# An antibody Fv against UPF0235 protein E6H57_10880

The target is UPF0235 protein E6H57_10880 from unclassified Betaproteobacteria.

Target sequence (residues named without a prefix): MILELHVQPGARRTEFAGRHGERIKIRLAARAVDNKANEVLVEFLAEHYRVPRSSVRIAAGLRTRQKRVVIEGV

Starting Fv (heavy chain H:, light chain L:, each numbered sequentially): VH: QVQLQESGPGLVKPSETLSLTCSVSGGSIRDFQLTWIRQPPGKGLEWVGYIYYSGKAYYNPSLKSRITISVAPSKNHFSLELTSMTAADTAVYYCARSDEFEVIGIGYWGQGTLVTVSS VL: DIVMTQSPVSLPVTPGEPASISCNSSQSVVNKFGTNLLDWYLQKPGQSPKLMIYLASLRVFGVPDRFSGSGSGTDFTLKISRVEAEDVGVYYCMQRFKVPYTFGPGTRVDIK

Computed backbone of the complex, before any changes:
């Protein structure tokens, strides 16, 4: 499964927030789009899809708000 | 526009197997929950099960020994087989697809097909 | 299985007046991040169900803003601020926190 996301850091809590254009919008409880924010995003998606963290991989956009995420085992 | 259409018999004899097909047009069946829901006449909705494109399926435990859901990738179809039909299985059967990889929920529904089990 | 209940069973409404529908789950439908895996569907007479609200409070694109969802955990509410004739039908909540996914029994909204 491949997700096309728009992430918004600086939120109070990590949550789905509707759409941003054709992308699913996620608010992140993290201050910036960096490795820490990416770890929060991976844990959030792993919880939602009930898969191990190792099944969730950011394939593109490690340092940007537009991210492509691969989710295996669904 | 994604469109789903159920097809199959409207009348099934008791103890026989129901076989329904869902045709999906205008969109992909990859990376979505491909779902069957049913509704007995005048009653509420019951989730039957879903399948992913990979063939991994999840069934309602109340029906699981009688259900098979499968995917026909080359035809952009998925199907339901329900064995040992009884009057309790009389219902409108809907095929459906999740929206946005099950973030949004069951966003696309077929029009439904009534299946009557004759006594 | 998670049992879903709804109240009222039937809700006759004068056009232009508000409506409120409750949904309760026998177990929590919220995940570790606080995501409520609870959706609302409208089935208009003679039609297939239509997804209206997802994740308790988010409107599907094209759903009027007079529809709002709220709640968390086990208790959820769908509100229609001013009911219109096109809003008539049966409203179902559904949890997708745990398989099997389960619907509430429905709340019928009618114009009186």
């Amino acid at each position: 499964m491949i997700l096309e996301l728009h992430v918004q850091p600086g939120a109070r809590r990590t949550e789905f927030a509707g759409r941003h254009g054709e992308r699913i919008k996620i608010r992140l409880a993290a201050r910036a789009v960096d490795n820490k924010a990416n770890e929060v995003l991976v844990e959030f998606l792993a919880e939602h899809y009930r898969v191990p963290r190792s099944s969730v991989r950011i394939a593109a956009g490690l340092r940007t708000r537009q991210k492509r995420v691969v989710i295996e085992g669904v | 526009q994604v469109q789903l259409q159920e097809s199959g018999p409207g009348l099934v004899k008791p103890s026989e197997t129901l076989s329904l097909t869902c045709s999906v047009s205008g969109g992909s069946i990859r990376d979505f929950q491909l779902t069957w829901i049913r509704q007995p006449p005048g009653k509420g909705l019951e989730w039957v099960g879903y399948i992913y494109y990979s063939g991994k399926a999840y069934y309602n435990p109340s029906l699981k020994s009688r259900i098979t859901i499968s995917v026909a990738p080359s035809k952009n179809h998925f199907s339901l087989e329900l064995t040992s039909m009884t009057a309790a299985d009389t219902a409108v059967y809907y095929c459906a697809r999740s929206d946005e990889f099950e973030v949004i929920g069951i966003g696309y529904w077929g029009q439904g097909t009534l299946v009557t089990v004759s006594s | 299985d998670i049992v879903m209940t709804q109240s009222p069973v039937s809700l006759p409404v004068t056009p232009g007046e508000p409506a409120s529908i409750s949904c309760n789950s026998s177990q929590s439908v919220v995940n570790k991040f606080g995501t409520n895996l609870l959706d609302w569907y409208l089935q208009k007479p003679g039609q297939s169900p239509k997804l209206m609200i997802y994740l308790a409070s988010l409107r599907v694109f094209g759903v009027p803003d007079r529809f709002s969802g709220s709640g968390s955990g086990t208790d959820f509410t769908l509100k229609i601020s001013r009911v219109e004739a096109e809003d008539v039908g049966v409203y179902y909540c559904m949890q997708r926190f745990k398989v099997p996914y389960t619907f509430g029994p429905g709340t019928r909204v009618d114009i009186k």

All structures and binding outcomes here are computed, and none has been checked by experiment.

## CDR-L1 and the target helix

L:Lys32 rests against the target's Glu47 and makes a backbone hydrogen bond to it. What does L:Lys32Arg do?

Result: Computed binding holds level, and the starting design stays. Arginine repeats both contacts, as suits another long, positive side chain.

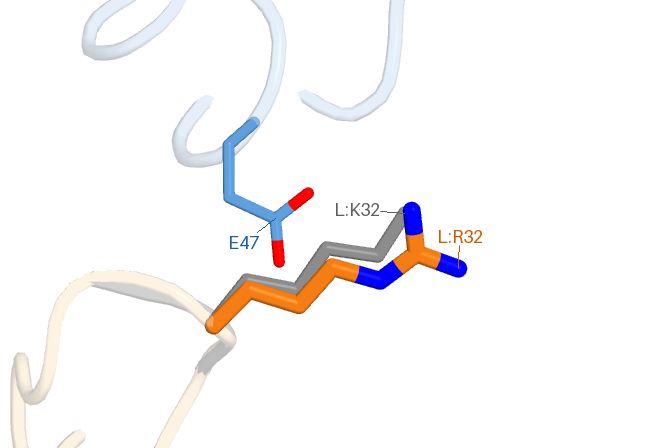
L:Lys32Arg beside Glu47, with the old side chain gray, the new one orange and the target blue. These views use one predicted model apiece and draw its polar contacts as dashes; the description keeps to bonds found in a majority of the models.

How does L:Lys32Tyr fare at the same spot beside Glu47?

Result: The calculation disfavors it. Tyrosine keeps both contacts, so the cost may lie in losing a positive charge near the glutamate.

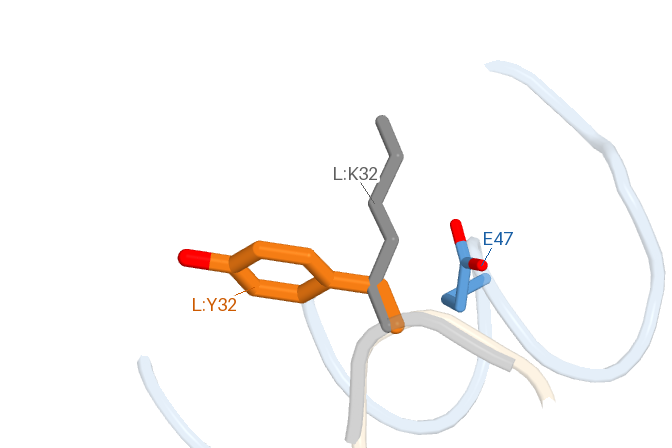
L:Lys32Tyr beside Glu47.

L:Phe33 lies against Thr14, Glu43, Phe44 and Glu47. What follows from L:Phe33Ile?

Result: The swap is expected to hurt. Isoleucine holds only Phe44 and Glu47, and L:Asn31 loses Glu47. The broad ring probably covers this helix better than a smaller, branched side chain.

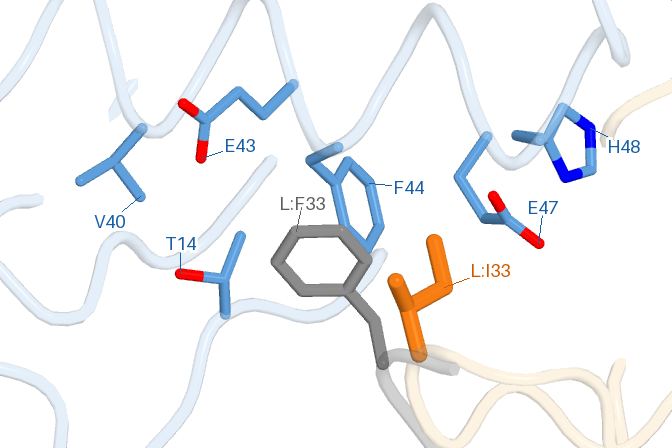
L:Phe33Ile with Thr14, Glu43, Phe44 and Glu47.

## CDR-H3 and its neighboring loops

H:Val103 touches Phe16 and Ile24, while L:Asn31 touches Glu47. What happens with H:Val103Phe plus L:Asn31Arg?

Result: Computed binding goes down sharply. Both positions keep their partners, but L:Arg31 also meets the positive Arg50. H:Tyr52 loses Val74, and L:Phe97 loses its backbone hydrogen bond to Arg50. Charge repulsion, crowding by the ring or both could be responsible.

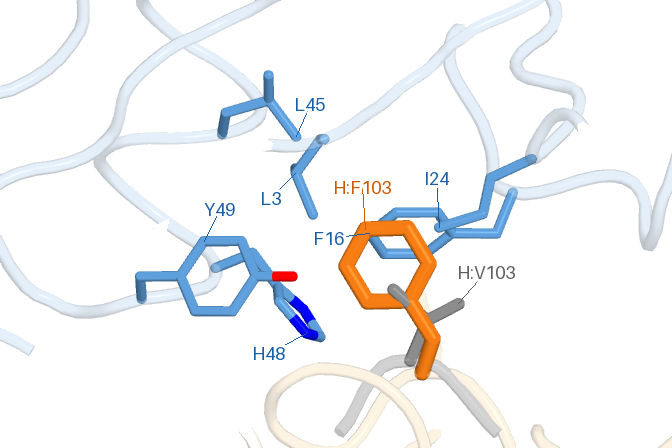
H:Val103Phe with Phe16, Ile24, His48 and Tyr49.

H:Phe101 contacts Met1 and Leu3 and makes a backbone hydrogen bond to Tyr49. What if H:Phe101Gly accompanies L:Lys32Arg, next to Glu47?

Result: The pair is predicted to boost binding, and this candidate becomes the best design so far. Glycine keeps only the backbone bond, H:Glu102 reaches Met1, and L:Arg32 adds a salt bridge to Glu47. Since arginine alone made no difference, a more flexible heavy loop may contribute, by itself or together with the bridge.

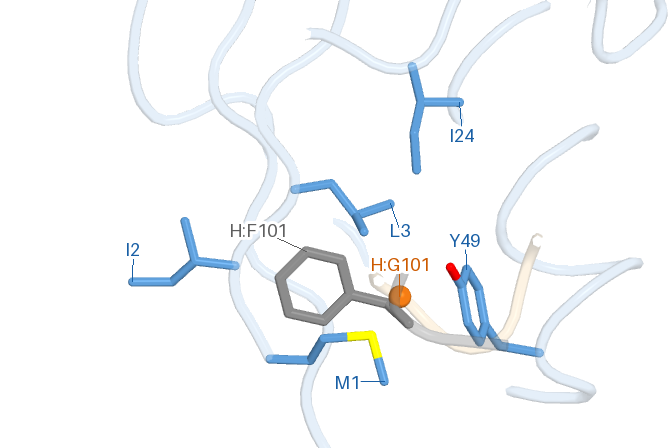
H:Phe101Gly with Met1, Leu3 and Tyr49.

H:Asp31 touches Met1, while H:Glu100 forms a salt bridge with Arg19 and leans on Ile24. How do H:Asp31Asn and H:Glu100Pro fare together?

Result: The predicted effect is negative. Asparagine adds a hydrogen bond to the Ile2 backbone, but proline only grazes Arg19 and Ile24. Elsewhere, H:Glu102 loses Met1, L:Phe33 loses Thr14 and L:Leu58 loses Ala17. Proline may distort the loop, though neither swap is tested alone.

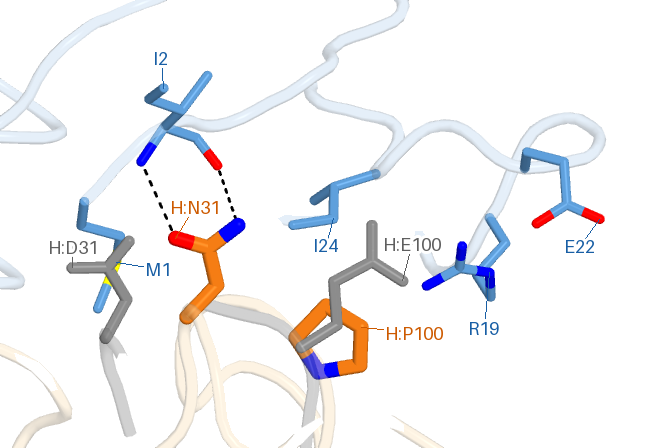
H:Asp31Asn and H:Glu100Pro with Met1, Ile2, Arg19 and Ile24.

H:Ile104 just brushes Arg19. What does H:Ile104Asn do?

Result: Computed binding goes up, making this the best design so far. Asparagine lies against Tyr49 and hydrogen-bonds to it and His48, while H:Val103 gains a backbone bond to His48. The new fit apparently outweighs three losses: the H:Glu100 salt bridge, the H:Gly101 bond to Tyr49 and the H:Glu102 contact with Met1.

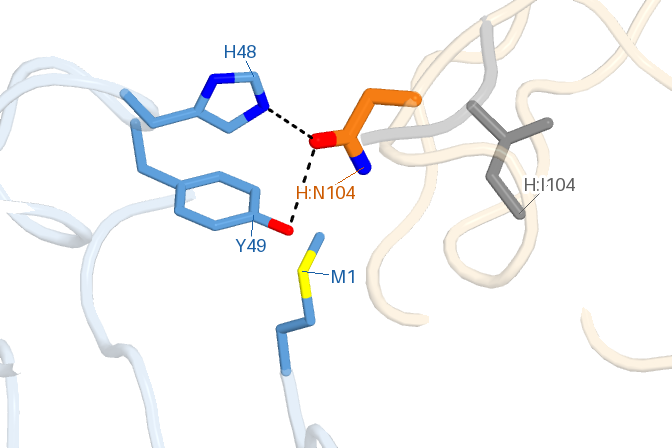
H:Ile104Asn with Met1, His48 and Tyr49, the old binder overlaid on the new pose.

## CDR-L3, CDR-L1 and the heavy-chain loops

L:Arg96 makes light contact with His48 and Arg50. What comes of L:Arg96Gln?

Result: The calculation strongly disfavors it, and the binder can no longer be placed reliably. Arginine's sparse contacts do not explain this, although it may support the surrounding loops.

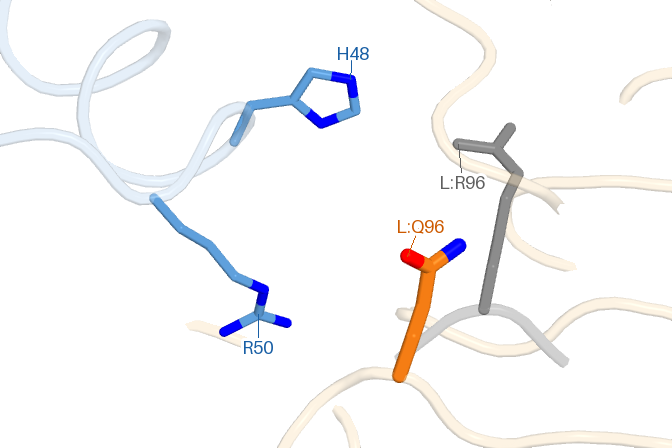
L:Arg96Gln with His48 and Arg50.

H:Ser98 has no lasting target contact, and L:Asn31 sits against Glu47. What is the effect of H:Ser98Gly with L:Asn31Thr?

Result: The pair is predicted to diminish binding greatly. Glycine stays out of contact, and threonine scarcely reaches Glu47. H:Asn104 loses its hydrogen bonds, while H:Val103 settles against His48. Either a looser heavy loop or a poorer fit at Glu47 could be the cause.

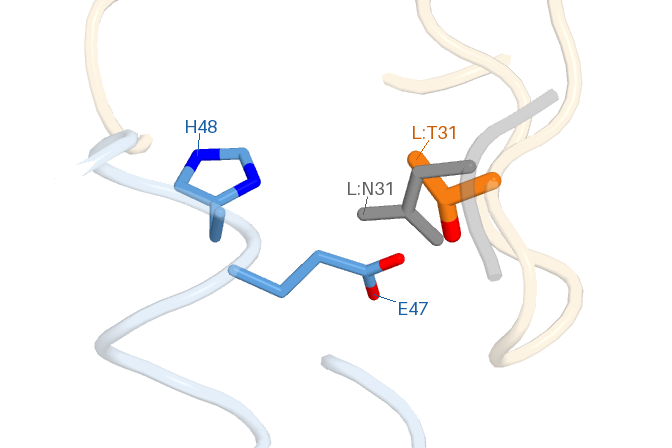
L:Asn31Thr with Glu47 and His48.

H:Lys56 has no stable partner on the target. How does H:Lys56Arg fare?

Result: The predicted effect is neutral, and the swap is not kept. Arginine hydrogen-bonds to the Gly73 backbone, a contact near the chain's end that seems to add little.

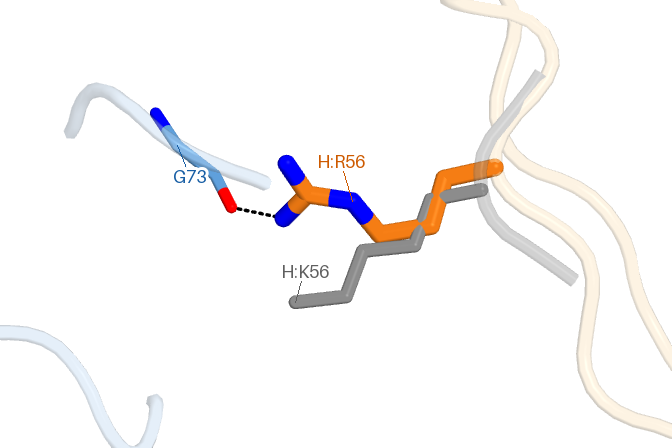
H:Lys56Arg beside Gly73.

H:Gly101 now skims Arg19 and Ile24. What does H:Gly101Ala change?

Result: Computed binding is about the same, so glycine stays. Alanine grazes Arg19, H:Val103 leans on His48, and H:Asn104 loses its hydrogen bonds. Those bonds appear to be replaceable.

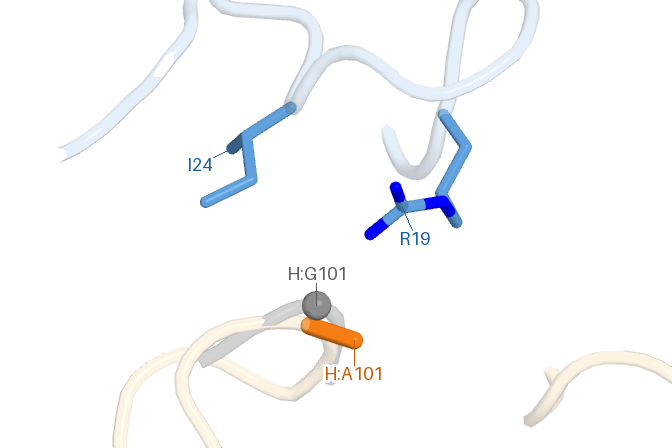
H:Gly101Ala with Arg19 and Ile24.

H:Asn104 hydrogen-bonds to His48 and Tyr49, and L:Arg32 holds Glu47 through a salt bridge and a backbone bond. What about H:Asn104Leu with L:Arg32Lys?

Result: The calculation has no clear preference, and neither swap is kept. Those polar links vanish, but leucine still touches Tyr49, lysine still touches Glu47, and H:Val103 presses against His48. Packing may compensate for the lost bonds.

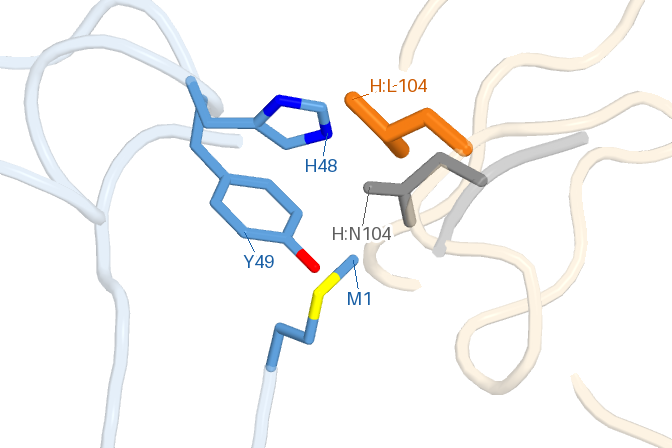
H:Asn104Leu with Met1, His48 and Tyr49.

## The light-chain surface and CDR-H2

L:Thr35 lightly touches Phe16, Phe44 and His48, as L:Arg96 does His48 and Arg50. How does a candidate with L:Thr35Trp and L:Arg96Leu fare?

Result: The swaps are expected to hurt badly, and no dependable binding arrangement emerges. Losing L:Arg96 may be enough, given the glutamine result, so tryptophan's share is unknown.

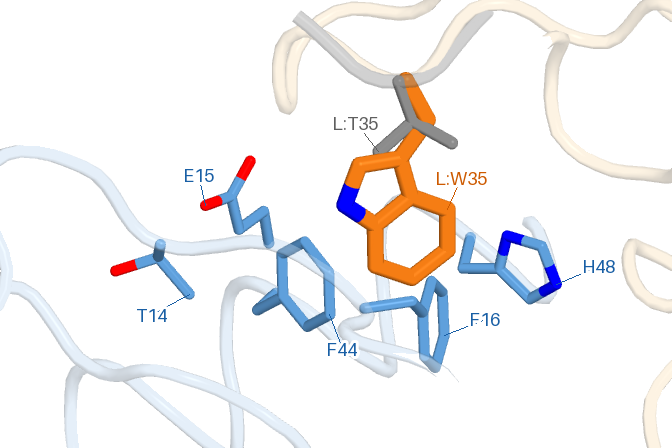
L:Thr35Trp with Phe16, Phe44 and His48, the candidate overlaid on the earlier pose.

Framework residue L:Tyr54 grazes Gly18, and L:Leu55 rests on Phe16. What follows from L:Tyr54Pro plus L:Leu55Ala?

Result: The predicted effect is strongly negative. Neither new residue holds the target, and the binder shifts. CDR-H2 gains contacts with Met1, Tyr49 and Val74, while H:Val103 loses Ile24 and its His48 bond, and H:Asp31 loses a hydrogen bond to Met1. Backbone strain from proline and lost cover over Phe16 are both plausible causes.

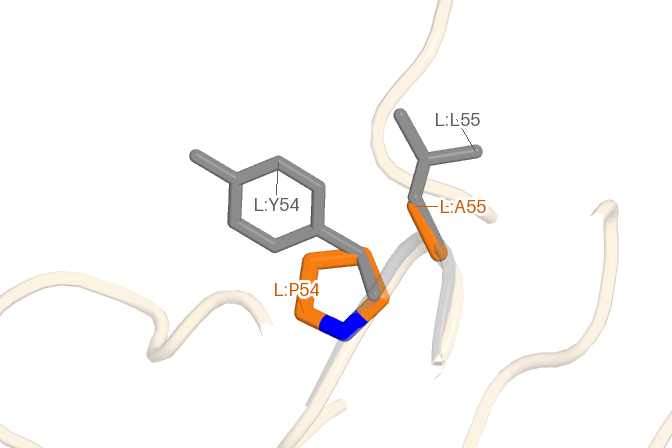
L:Tyr54Pro and L:Leu55Ala, the old binder overlaid on the new pose.

What does the single swap L:Tyr54Leu do at that spot near Gly18?

Result: Computed binding goes down. Leucine makes no steady contact, and H:Asn104 loses its hydrogen bonds. Other candidates tolerate that loss, so tyrosine may have a further role in bracing nearby loops.

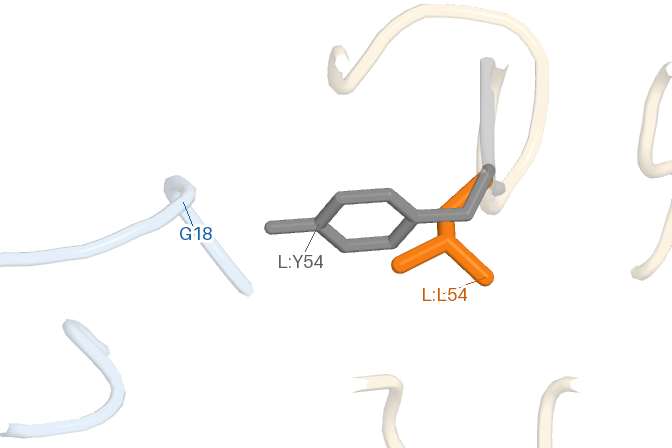
L:Tyr54Leu near Gly18.

L:Arg32 pairs with Glu47, while L:Arg96 brushes His48 and Arg50. What happens with L:Arg32Lys and L:Arg96Ser?

Result: This candidate is heavily disfavored by the calculation, and its position on the target is uncertain. The serine is the likelier cause, since lysine is tolerated in other candidates and all those lacking L:Arg96 behave alike.

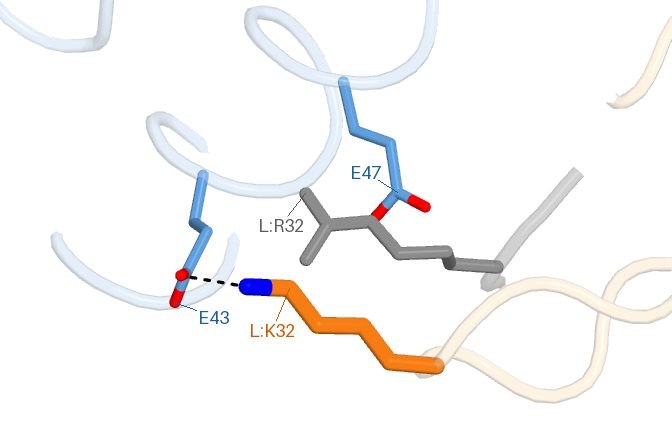
L:Arg32Lys with Glu43 and Glu47.

H:Tyr52 leans on Val74. What is the effect of H:Tyr52Gly?

Result: Predicted binding hardly moves, and tyrosine stays. Glycine barely reaches Val74, but H:Tyr53 now touches Met1 and Val74, bonding backbone to backbone with the latter. This may offset both the missing ring and the lost links from H:Asp31 to Met1 and H:Val103 to His48.

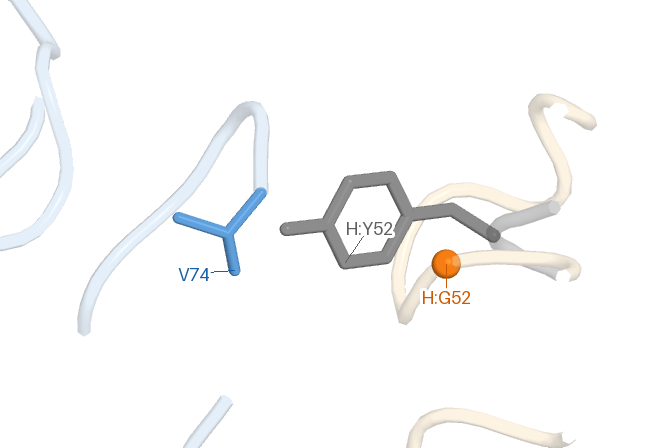
H:Tyr52Gly beside Val74.

## The whole interface

The best design overall carries H:Phe101Gly, H:Ile104Asn and L:Lys32Arg. The calculation strongly favors it over the start and models its interface with confidence.

Final sequence: VH: QVQLQESGPGLVKPSETLSLTCSVSGGSIRDFQLTWIRQPPGKGLEWVGYIYYSGKAYYNPSLKSRITISVAPSKNHFSLELTSMTAADTAVYYCARSDEGEVNGIGYWGQGTLVTVSS VL: DIVMTQSPVSLPVTPGEPASISCNSSQSVVNRFGTNLLDWYLQKPGQSPKLMIYLASLRVFGVPDRFSGSGSGTDFTLKISRVEAEDVGVYYCMQRFKVPYTFGPGTRVDIK

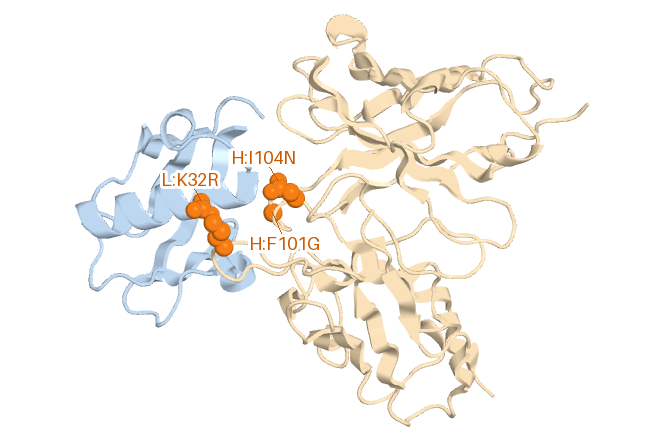
The final complex, with the target pale blue, the binder pale orange and the changed side chains as orange spheres.

On the target helix, the predictions favor an aromatic ring at L:Phe33 and a positive side chain at L:32 beside Glu47, with L:Asn31 alongside. Nonpolar H:Val103, L:Leu55 and L:Leu58 cover Phe16, and the valine also reaches Ile24. H:Asp31 on Met1, H:Glu100 on Leu3, H:Tyr52 on Val74 and the L:Phe97 backbone bond to Arg50 complete the modelled interface.

In CDR-H3, the favored designs have glycine or alanine at H:101 and a residue at H:104 that reaches Tyr49. Asparagine does so, although its hydrogen bonds seem dispensable.

The predictions argue against replacing L:Arg96 or L:Tyr54, however slight their target contacts, and against tyrosine at L:32 or isoleucine at L:33. Evidence from paired swaps alone also cautions against arginine or threonine at L:31, extra bulk at H:103, proline at H:100, glycine at H:98 and alanine at L:55.